# An antibody Fv against UPF0225 protein KKC70_12105

The binder covered a mixed surface of helix, strand and loop on UPF0225 protein KKC70_12105, from Pseudomonadota. Aromatic and aliphatic side chains lay there beside charged groups and glycine-containing loops. All structures and binding effects described here were computed, and none was measured.

Target sequence: MKRKPAVEQCPCGSGRSYAECCHLLHDGAAARDAEALMRSRYSAYVLGLGDYLLASWHSTTRPPDLDLKAGPKWLGLSVLRHETTGPDSASVEFVARYKAGGRAGRLGEVSRFERVDGRWYYLDGAVSE

Starting Fv: VH: QVQLVQSGAEVKKPGASVKVSCKGSGYSFTDDYMHWVRQAPGQRLEWIGEIYPEDGEPRYNQKFKGRVTLTVDISASTAYMELSSLRSEDTAVYYCARSKDLPMKRDIWGQGTLVTVSS VL: DVVMTQSPLSLPVTPGEPASISCRSSQSLQLFNNLYLLNWYLQKPGQSPQLLIYGASNRASGVPDRFSGSGSGTDFTLKISRVEAEDVGVYYCMQHLFDPFTFGQGTKVEIK

Predicted complex (target, then binder):
């Protein structure tokens, strides 16, 4: 009996398959922590899952819509630190690599997250040095 | 202190070329992008292009493609912009500016070089 | 090219009063999360442009906190909470998500 080919790696760079990693969150599972949410949001940018991005955005900072068609090509993610800043607050620092208009670039950000009714939401972020 | 010093003002005739230099100091020249921007009298700023000094790879505003060449001399910490086939509408102040990668931040601008094209 | 439209183009102000400048882009400038590749520059009389705001809302080093940027998508605002005489000059927004990078027309802020 033929087995399935090797599963596709998760875009978030965790080293796990998409099915065992960010796909679970994209299908409705609550993120275990802010880092898991951040990884799932990065994967959603890679996969063009605009509804997931809006749903996982804190209601006070959520944009009214999201146009991913003009977005860059994402090339990789490196998570640098994850800090709990309170019982329902956290920050995650990361570097995302991308290509836009023929230009390769790197985005460093410190993202803030809040937990509301047991679920983590993206609040906002600051460009890191 | 980070500083960009540009070559002096130039007067050119239509059809000539101009080469503007921009010498950087006080930072690692190969770490940051060098942009070129111009401002014609009473007009908005206009991006000409950029070059990454480490690899010498330029990108150009299509409006100037074929007439502009961006280069660097790493050993001299100097960037150059050459604009050919000059027209009177190319009369402008030409700026170099270095910035960090995306987002563009920690910008430092040169003092500007006036290029006047007249017959 | 992405068109950047500023409003107003001329803004006479009284020192101590607030000022607000609008910038609208013809396309969304969102890169990732709440980061928009939209910068604000001030060109004081006789000087080169200087960076005020990057990423729509981040003050550049050394810029006073009376300057703030906000906005998302295609609509952005620069606010000066209390204008000072040294704030006169031309303010430009600039996008750098799409080639070519493009600037707004400029807003001339002057003391009335």
């Amino acid at each position: 009996m033929k087995r399935k080919p090797a599963v596709e790696q998760c875009p978030c760079g965790s080293g796990r398959s998409y099915a065992e990693c960010c796909h679970l969150l994209h299908d409705g599972a609550a993120a275990r922590d802010a880092e898991a949410l951040m990884r799932s949001r990065y994967s959603a940018y890679v996969l063009g899952l605009g509804d997931y991005l809006l749903a996982s955005w804190h209601s006070t900072t959520r944009p009214p819509d999201l146009d991913l068609k003009a977005g860059p090509k994402w090339l990789g993610l490196s998570v640098l630190r994850h800090e709990t800043t309170g019982p329902d607050s956290a920050s995650v620092e990361f570097v995302a690599r991308y290509k836009a208009g023929g230009r390769a670039g790197r985005l460093g950000e410190v993202s803030r997250f809040e937990r509301v009714d047991g679920r983590w939401y993206y609040l906002d972020g600051a460009v890191s040095e | 202190q980070v500083q960009l010093v540009q070559s002096g003002a130039e007067v050119k005739k239509p059809g000539a070329s101009v080469k503007v230099s921009c010498k950087g100091s006080g930072y690692s020249f190969t770490d940051d992008y060098m942009h070129w921007v111009r401002q014609a009298p009473g007009q908005r700023l206009e991006w000409i292009g950029e070059i990454y000094p480490e690899d010498g790879e330029p990108r150009y505003n299509q409006k100037f493609k074929g007439r502009v060449t961006l280069t660097v001399d790493i050993s001299a910490s100097t960037a150059y912009m050459e604009l050919s086939s000059l027209r009177s509408e190319d009369t402008a102040v030409y700026y170099c500016a270095r910035s960090k990668d995306l987002p563009m931040k920690r910008d430092i601008w040169g003092q500007g070089t006036l290029v006047t094209v007249s017959s | 090219d992405v068109v950047m439209t500023q409003s107003p183009l001329s803004l006479p102000v009284t020192p101590g009063e607030p000022a607000s400048i609008s910038c609208r882009s013809s396309q969304s400038l969102q890169l990732f999360n709440n980061l928009y590749l939209l910068n604000w520059y001030l060109q004081k009389p006789g000087q080169s442009p200087q960076l005020l705001i990057y990423g729509a809302s981040n003050r550049a080093s050394g810029v006073p906190d009376r300057f703030s940027g906000s906005g998302s998508g295609t609509d952005f605002t620069l606010k000066i909470s209390r204008v000072e005489a040294e704030d006169v000059g031309v303010y430009y927004c600039m996008q750098h998500l799409f080639d070519p990078f493009t600037f707004g027309q400029g807003t001339k802020v002057e003391i009335k």

Numbering runs sequentially along each chain and follows no antibody scheme. Binder residues are marked heavy or light, and unmarked residues belong to the target. Each step was built on the best design so far, called the template, and compared with it.

In the starting model, light CDR1 lay against Y45, W74, F94 and L107, while several heavy-chain residues gathered around R103.

## The two CDR3 loops

Step 1 substituted L to V at position 97 of light CDR3, which sharply decreased the binder's predicted affinity. The leucine had made no lasting contact, and the valine only grazed A70. These contacts did not explain so large a loss.

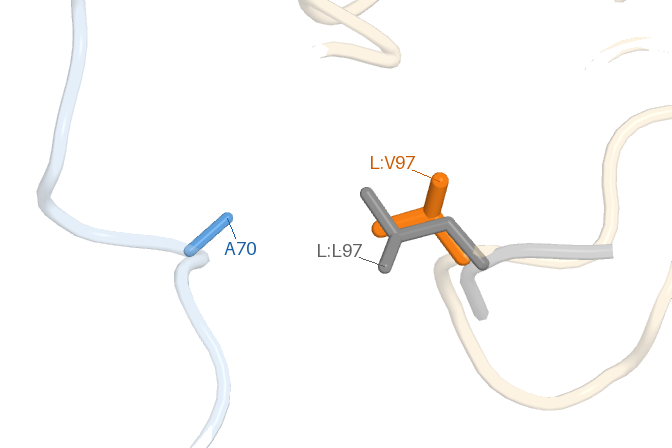
L to V at light position 97 beside A70, with the old side chain gray, the new one orange and target residues blue. In every panel, a dashed line is a polar contact in that particular model; a bond that most other predictions lack is treated as absent in the text.

Step 2 combined L to S at position 102 of heavy CDR3 with L to M at light position 97. The complex was predicted to bind more tightly, and this variant became the template. Heavy L102 had rested against Y98 and R103. The serine stayed against Y98, hydrogen-bonded to it, and paired its backbone with that of the target's R106. Light M97 reached G71 and P72 and made a main-chain hydrogen bond with G101. Elsewhere, heavy R59 gained a bond to the G101 backbone, and heavy H35 one to R103. A small polar residue and a long flexible one may have let both loops settle against exposed target backbone, although this step could not separate their contributions.

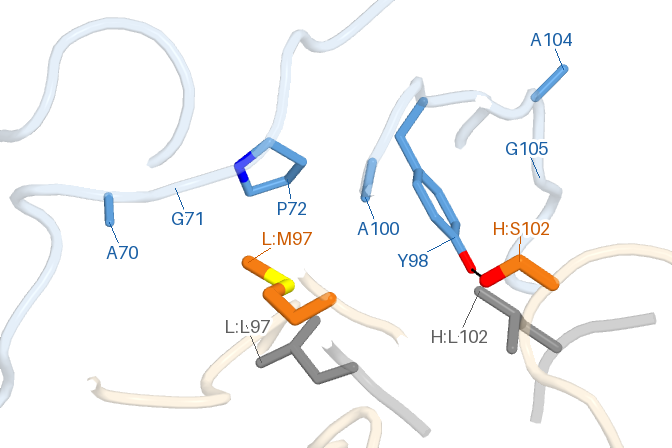
L to S at heavy position 102 and L to M at light position 97, with G71, P72, Y98 and A100.

## The aromatic patch under light CDR1

Step 3 paired S to D at heavy position 102 with F to V at light position 32, and the pair impaired predicted binding. The aspartate formed a salt bridge with R103 but gave up the serine's bonds to Y98 and R106. Light F32 had nestled among Y42, Y45, W74, F94 and L107, of which the smaller valine reached only Y45 and W74. The lost hydrogen bonds, the underfilled hydrophobic patch or both could have been responsible.

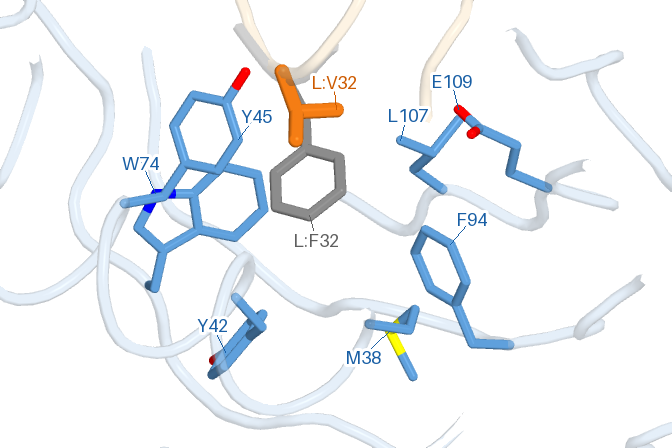
F to V at light position 32, with Y42, Y45, W74, F94 and L107.

Step 4, N to F at light position 33, greatly decreased the computed affinity. The asparagine had hydrogen-bonded to R41, Y45 and E109. Phenylalanine kept the backbone bond to Y45 and lay against M38, R41, Y45, F94 and Y122, but its ring could not replace an amide that both donates and accepts hydrogen bonds. The wider packing probably failed to compensate for depriving two charged residues of a polar partner.

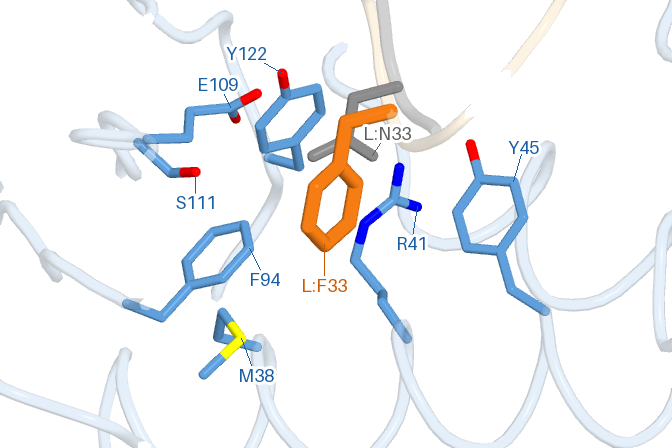
N to F at light position 33, with M38, R41, Y45, E109 and Y122.

## The target's stretch from Y98 to R106

Step 5 reverted S to L at heavy position 102, and the modelled complex bound less tightly than the template. Leucine touched Y98 and R103 and kept a backbone bond to Y98, but the serine's side-chain bond to Y98 and its pairing with R106 disappeared. Because light M97 stayed, this comparison isolated a benefit of the serine, plausibly from its hydroxyl and small size.

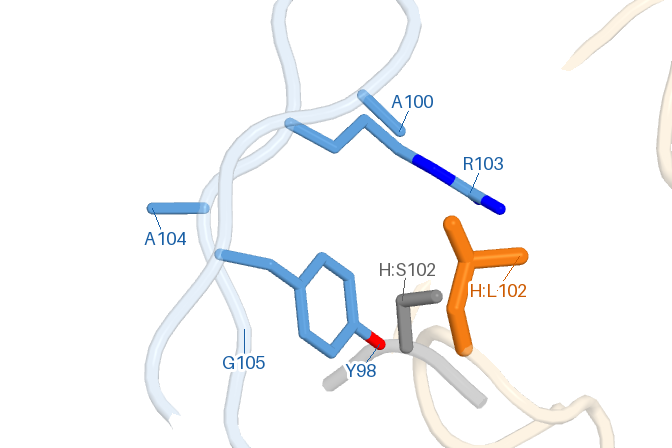
S to L at heavy position 102, with Y98, R103, A104 and G105.

Step 6 joined R to Y at position 59 of heavy CDR2 with N to V at light position 34, and together they severely impaired predicted binding. Heavy R59 had bonded to the G101 backbone and leaned on G102, whereas the tyrosine only brushed G101 and R103. Light V34 sat more closely against Y122 and G125 than the asparagine had, and light D99 gained a salt bridge to R103. Losing the arginine's hold on the glycine loop may have contributed, but neither substitution was tested alone.

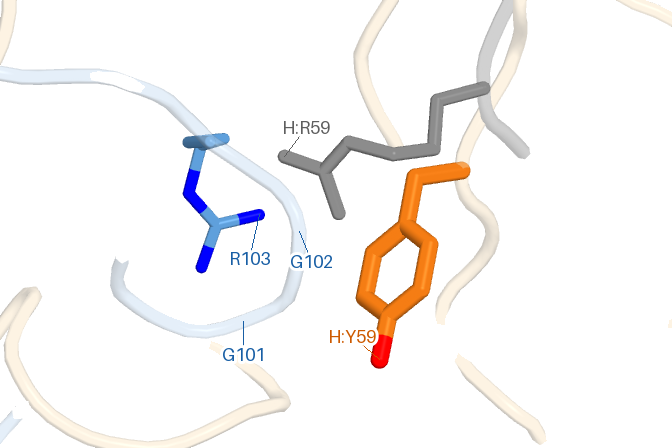
R to Y at heavy position 59, with G101, G102 and R103.

Step 7, L to Y at light position 31, greatly lowered the binder's expected affinity. The leucine had fitted among P72, W74, Y98 and L107, and the tyrosine retained only P72. Heavy H35 also lost its bond to R103. The longer, rigid ring probably could not enter the space that the branched leucine had filled.

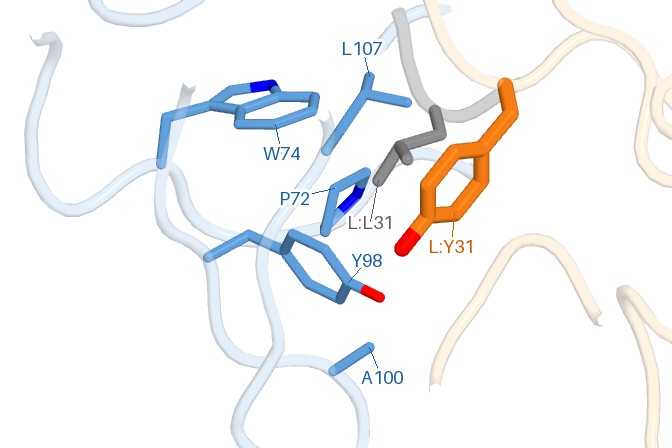
L to Y at light position 31, with P72, W74, Y98 and L107.

Step 8 made R to N at heavy position 59 and K to R at heavy position 100. The complex was predicted to bind about as tightly as the template, which was retained. The asparagine only skimmed G102 and R103, and heavy R100 lacked the lysine's backbone bond to R103. The bonds from heavy R59 and light M97 to G101 both vanished. Unless something compensated, these bonds mattered little, so losing the arginine was unlikely to explain step 6 by itself.

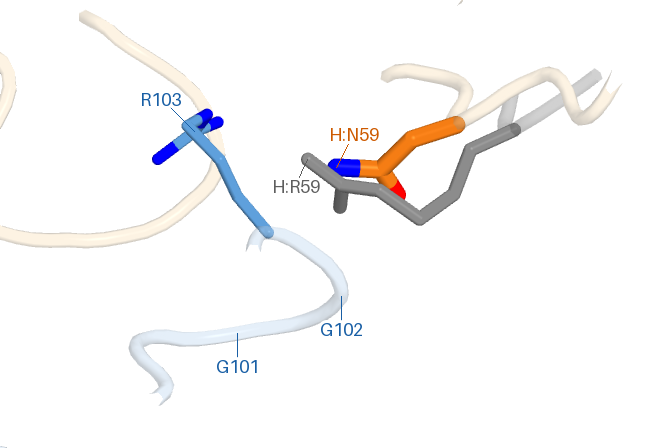
R to N at heavy position 59, with G101, G102 and R103.

## Light CDR3 and the loop around P72

Step 9 combined L to Y at light position 31 with F to Y at light position 98, which impaired computed binding. Light Y31 again kept only P72 of the leucine's partners, while either ring at light position 98 rested on A70. The loss was smaller than in step 7, suggesting that the second substitution softened it. Its own contact did not show why, although heavy Y52 and heavy E57 newly engaged R103.

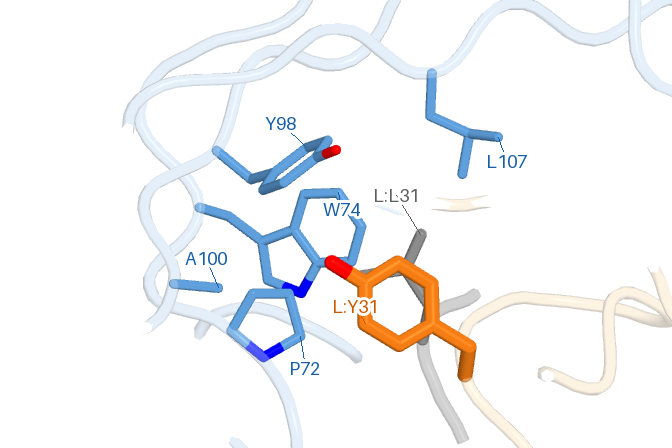
L to Y at light position 31, with P72, W74, Y98, A100 and L107.

Step 10 introduced M to E at heavy position 104 and M to V at light position 97, and predicted affinity fell steeply. Heavy M104 had only grazed R103, and the glutamate found no stable partner. The valine exchanged the methionine's contacts with G71, P72 and G101 for a backbone bond to Y98. The whole binder shifted, and heavy Y33 and heavy H35 let go of R103. Given step 1, valine's branching near the backbone may have suited this loop poorly, though the added charge could also have cost something.

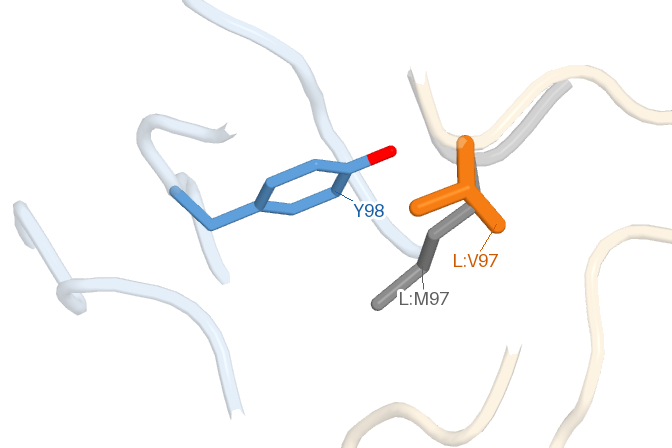
M to V at light position 97 near target Y98, with the old binder laid onto the new pose.

## Around Y45, L107 and E109

Step 11 substituted Q to Y at light position 30. The modelled complex bound more tightly, and the variant became the template, carrying heavy S102 and light M97 with it. The glutamine had rested on L66 alone. Tyrosine spread across Y45, L66 and L68 and hydrogen-bonded to Y45. Its ring and hydroxyl apparently suited a surface that offered both hydrophobic area and a polar partner.

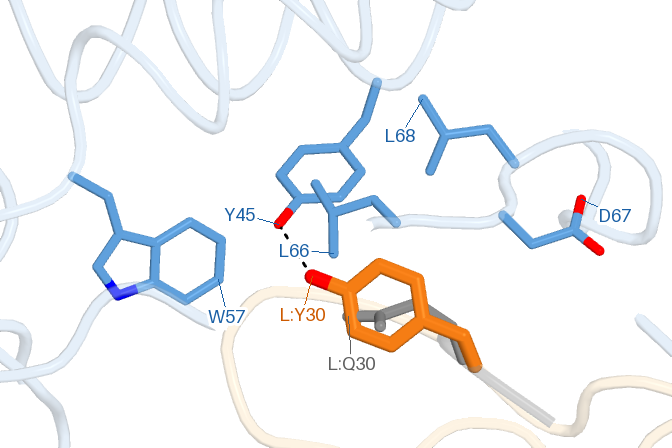
Q to Y at light position 30, with Y45, W57, L66 and L68.

Step 12 paired N to D at light position 33 with M to L at light position 97, and this impaired predicted binding. The aspartate gained a salt bridge to R41 and a hydrogen bond to S111, but placed its negative charge beside E109, which the asparagine had bonded to. Light L97 lost G71 and G101 and scarcely reached A100. Charge repulsion and a looser light CDR3 were both plausible causes.

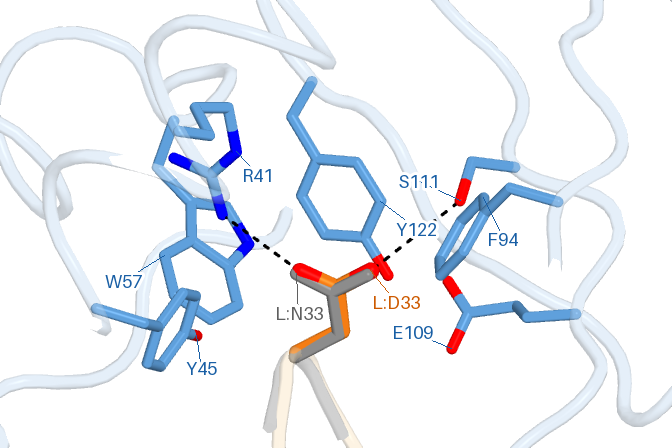
N to D at light position 33, with R41, Y45, E109 and S111.

Step 13 made F to Q at light position 32 and N to Y at light position 33, greatly decreasing the computed affinity. Of the phenylalanine's partners, glutamine kept only Y45 and W74. The tyrosine lay against Y45, F94, L107 and E109 but made none of the asparagine's side-chain hydrogen bonds. Reversing the order of ring and amide seemingly mismatched them with their surroundings.

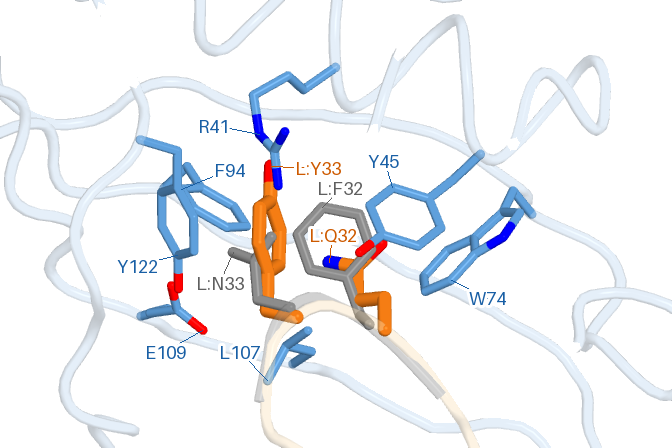
F to Q at light position 32 and N to Y at light position 33, with R41, Y45, W74, F94 and E109.

Step 14 combined F to Y at light position 32 with F to L at light position 98. The complex was expected to bind about as tightly as the template, and neither substitution was carried forward. Light Y32 preserved all the phenylalanine's packing, while light L98 traded A70 for A100. Read with steps 3 and 13, this suggested that the patch wanted an aromatic ring and tolerated an added hydroxyl.

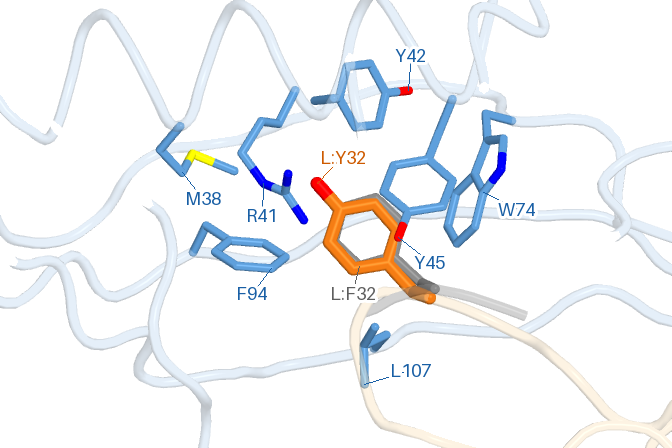
F to Y at light position 32, with Y42, Y45, W74, F94 and L107.

Step 15, L to P at light position 31, severely impaired modelled binding. Proline abandoned P72, W74 and Y98 and made only glancing contact with Y45 and L66. Nearby, light Y30 lost its hydrogen bond to Y45, and light N34 its bond to Y122. Proline restricts the backbone, so it probably distorted the loop as well as vacating the leucine's site.

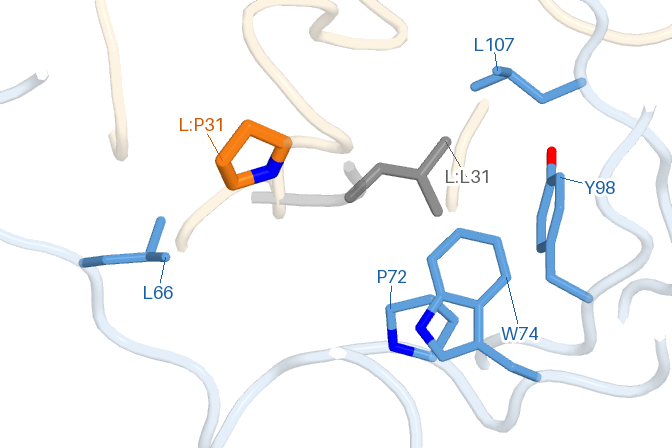
L to P at light position 31, with L66, P72, W74 and Y98.

Step 16 introduced P to L at heavy position 103 and L to H at light position 35, which increased predicted affinity and gave a new template. The proline had only brushed Y98 and R106, whereas heavy L103 settled against L107 and V127. Light H35 kept the former leucine's contact with L107 and added a hydrogen bond to E109. Heavy Y33 also gained a bond to the A104 backbone, and light N33 one to Y122. Better hydrophobic coverage and another polar partner for E109 may both have helped.

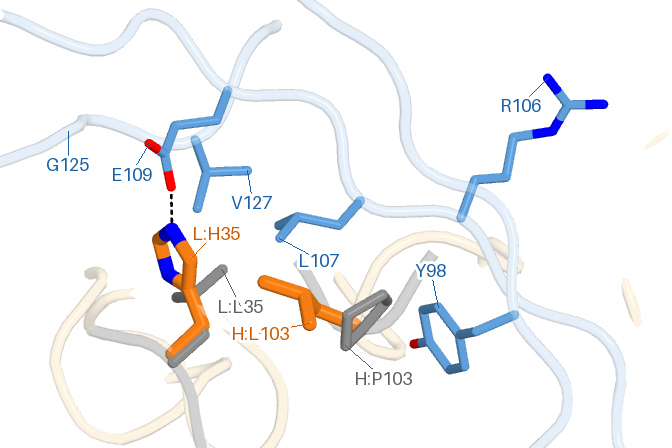
P to L at heavy position 103 and L to H at light position 35, with target residues Y98, R106, L107, E109 and V127.

## The whole interface

The design from step 16 was the best overall, predicted to bind far better than the starting Fv through a confidently modelled interface. It carried heavy S102, heavy L103, light Y30, light H35 and light M97.

Final Fv: VH: QVQLVQSGAEVKKPGASVKVSCKGSGYSFTDDYMHWVRQAPGQRLEWIGEIYPEDGEPRYNQKFKGRVTLTVDISASTAYMELSSLRSEDTAVYYCARSKDSLMKRDIWGQGTLVTVSS VL: DVVMTQSPLSLPVTPGEPASISCRSSQSLYLFNNHYLLNWYLQKPGQSPQLLIYGASNRASGVPDRFSGSGSGTDFTLKISRVEAEDVGVYYCMQHMFDPFTFGQGTKVEIK

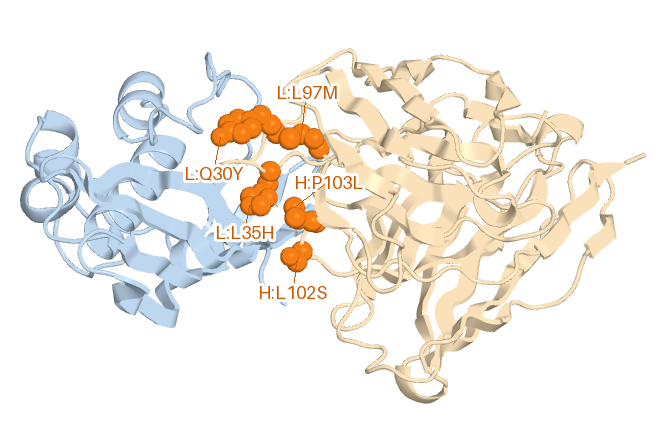
The final complex, with the target pale blue, the binder pale orange and side chains that differ from the start as orange spheres.

The predictions favored a light CDR1 matched closely to the surface beneath it. That meant tyrosine at light position 30 across Y45, L66 and L68, leucine at light 31 among P72, W74 and Y98, and an aromatic ring at light 32. At light 33 they favored a neutral amide able to bond with both R41 and E109.

Along the target's strands and glycine loop, they favored a small, polar serine at heavy 102. Methionine at light 97, leucine at heavy 103 and histidine at light 35 were also favored, though each arrived as half of a pair. Salt bridges from heavy E50 to R103, heavy D101 to target R106 and heavy R106 to E129 completed the model, but those binder positions were never varied.

The predictions weighed most clearly against tyrosine or proline at light 31, phenylalanine at light 33 and valine at light 97. Paired substitutions also cautioned against removing the ring at light 32 or placing a negative charge beside E109.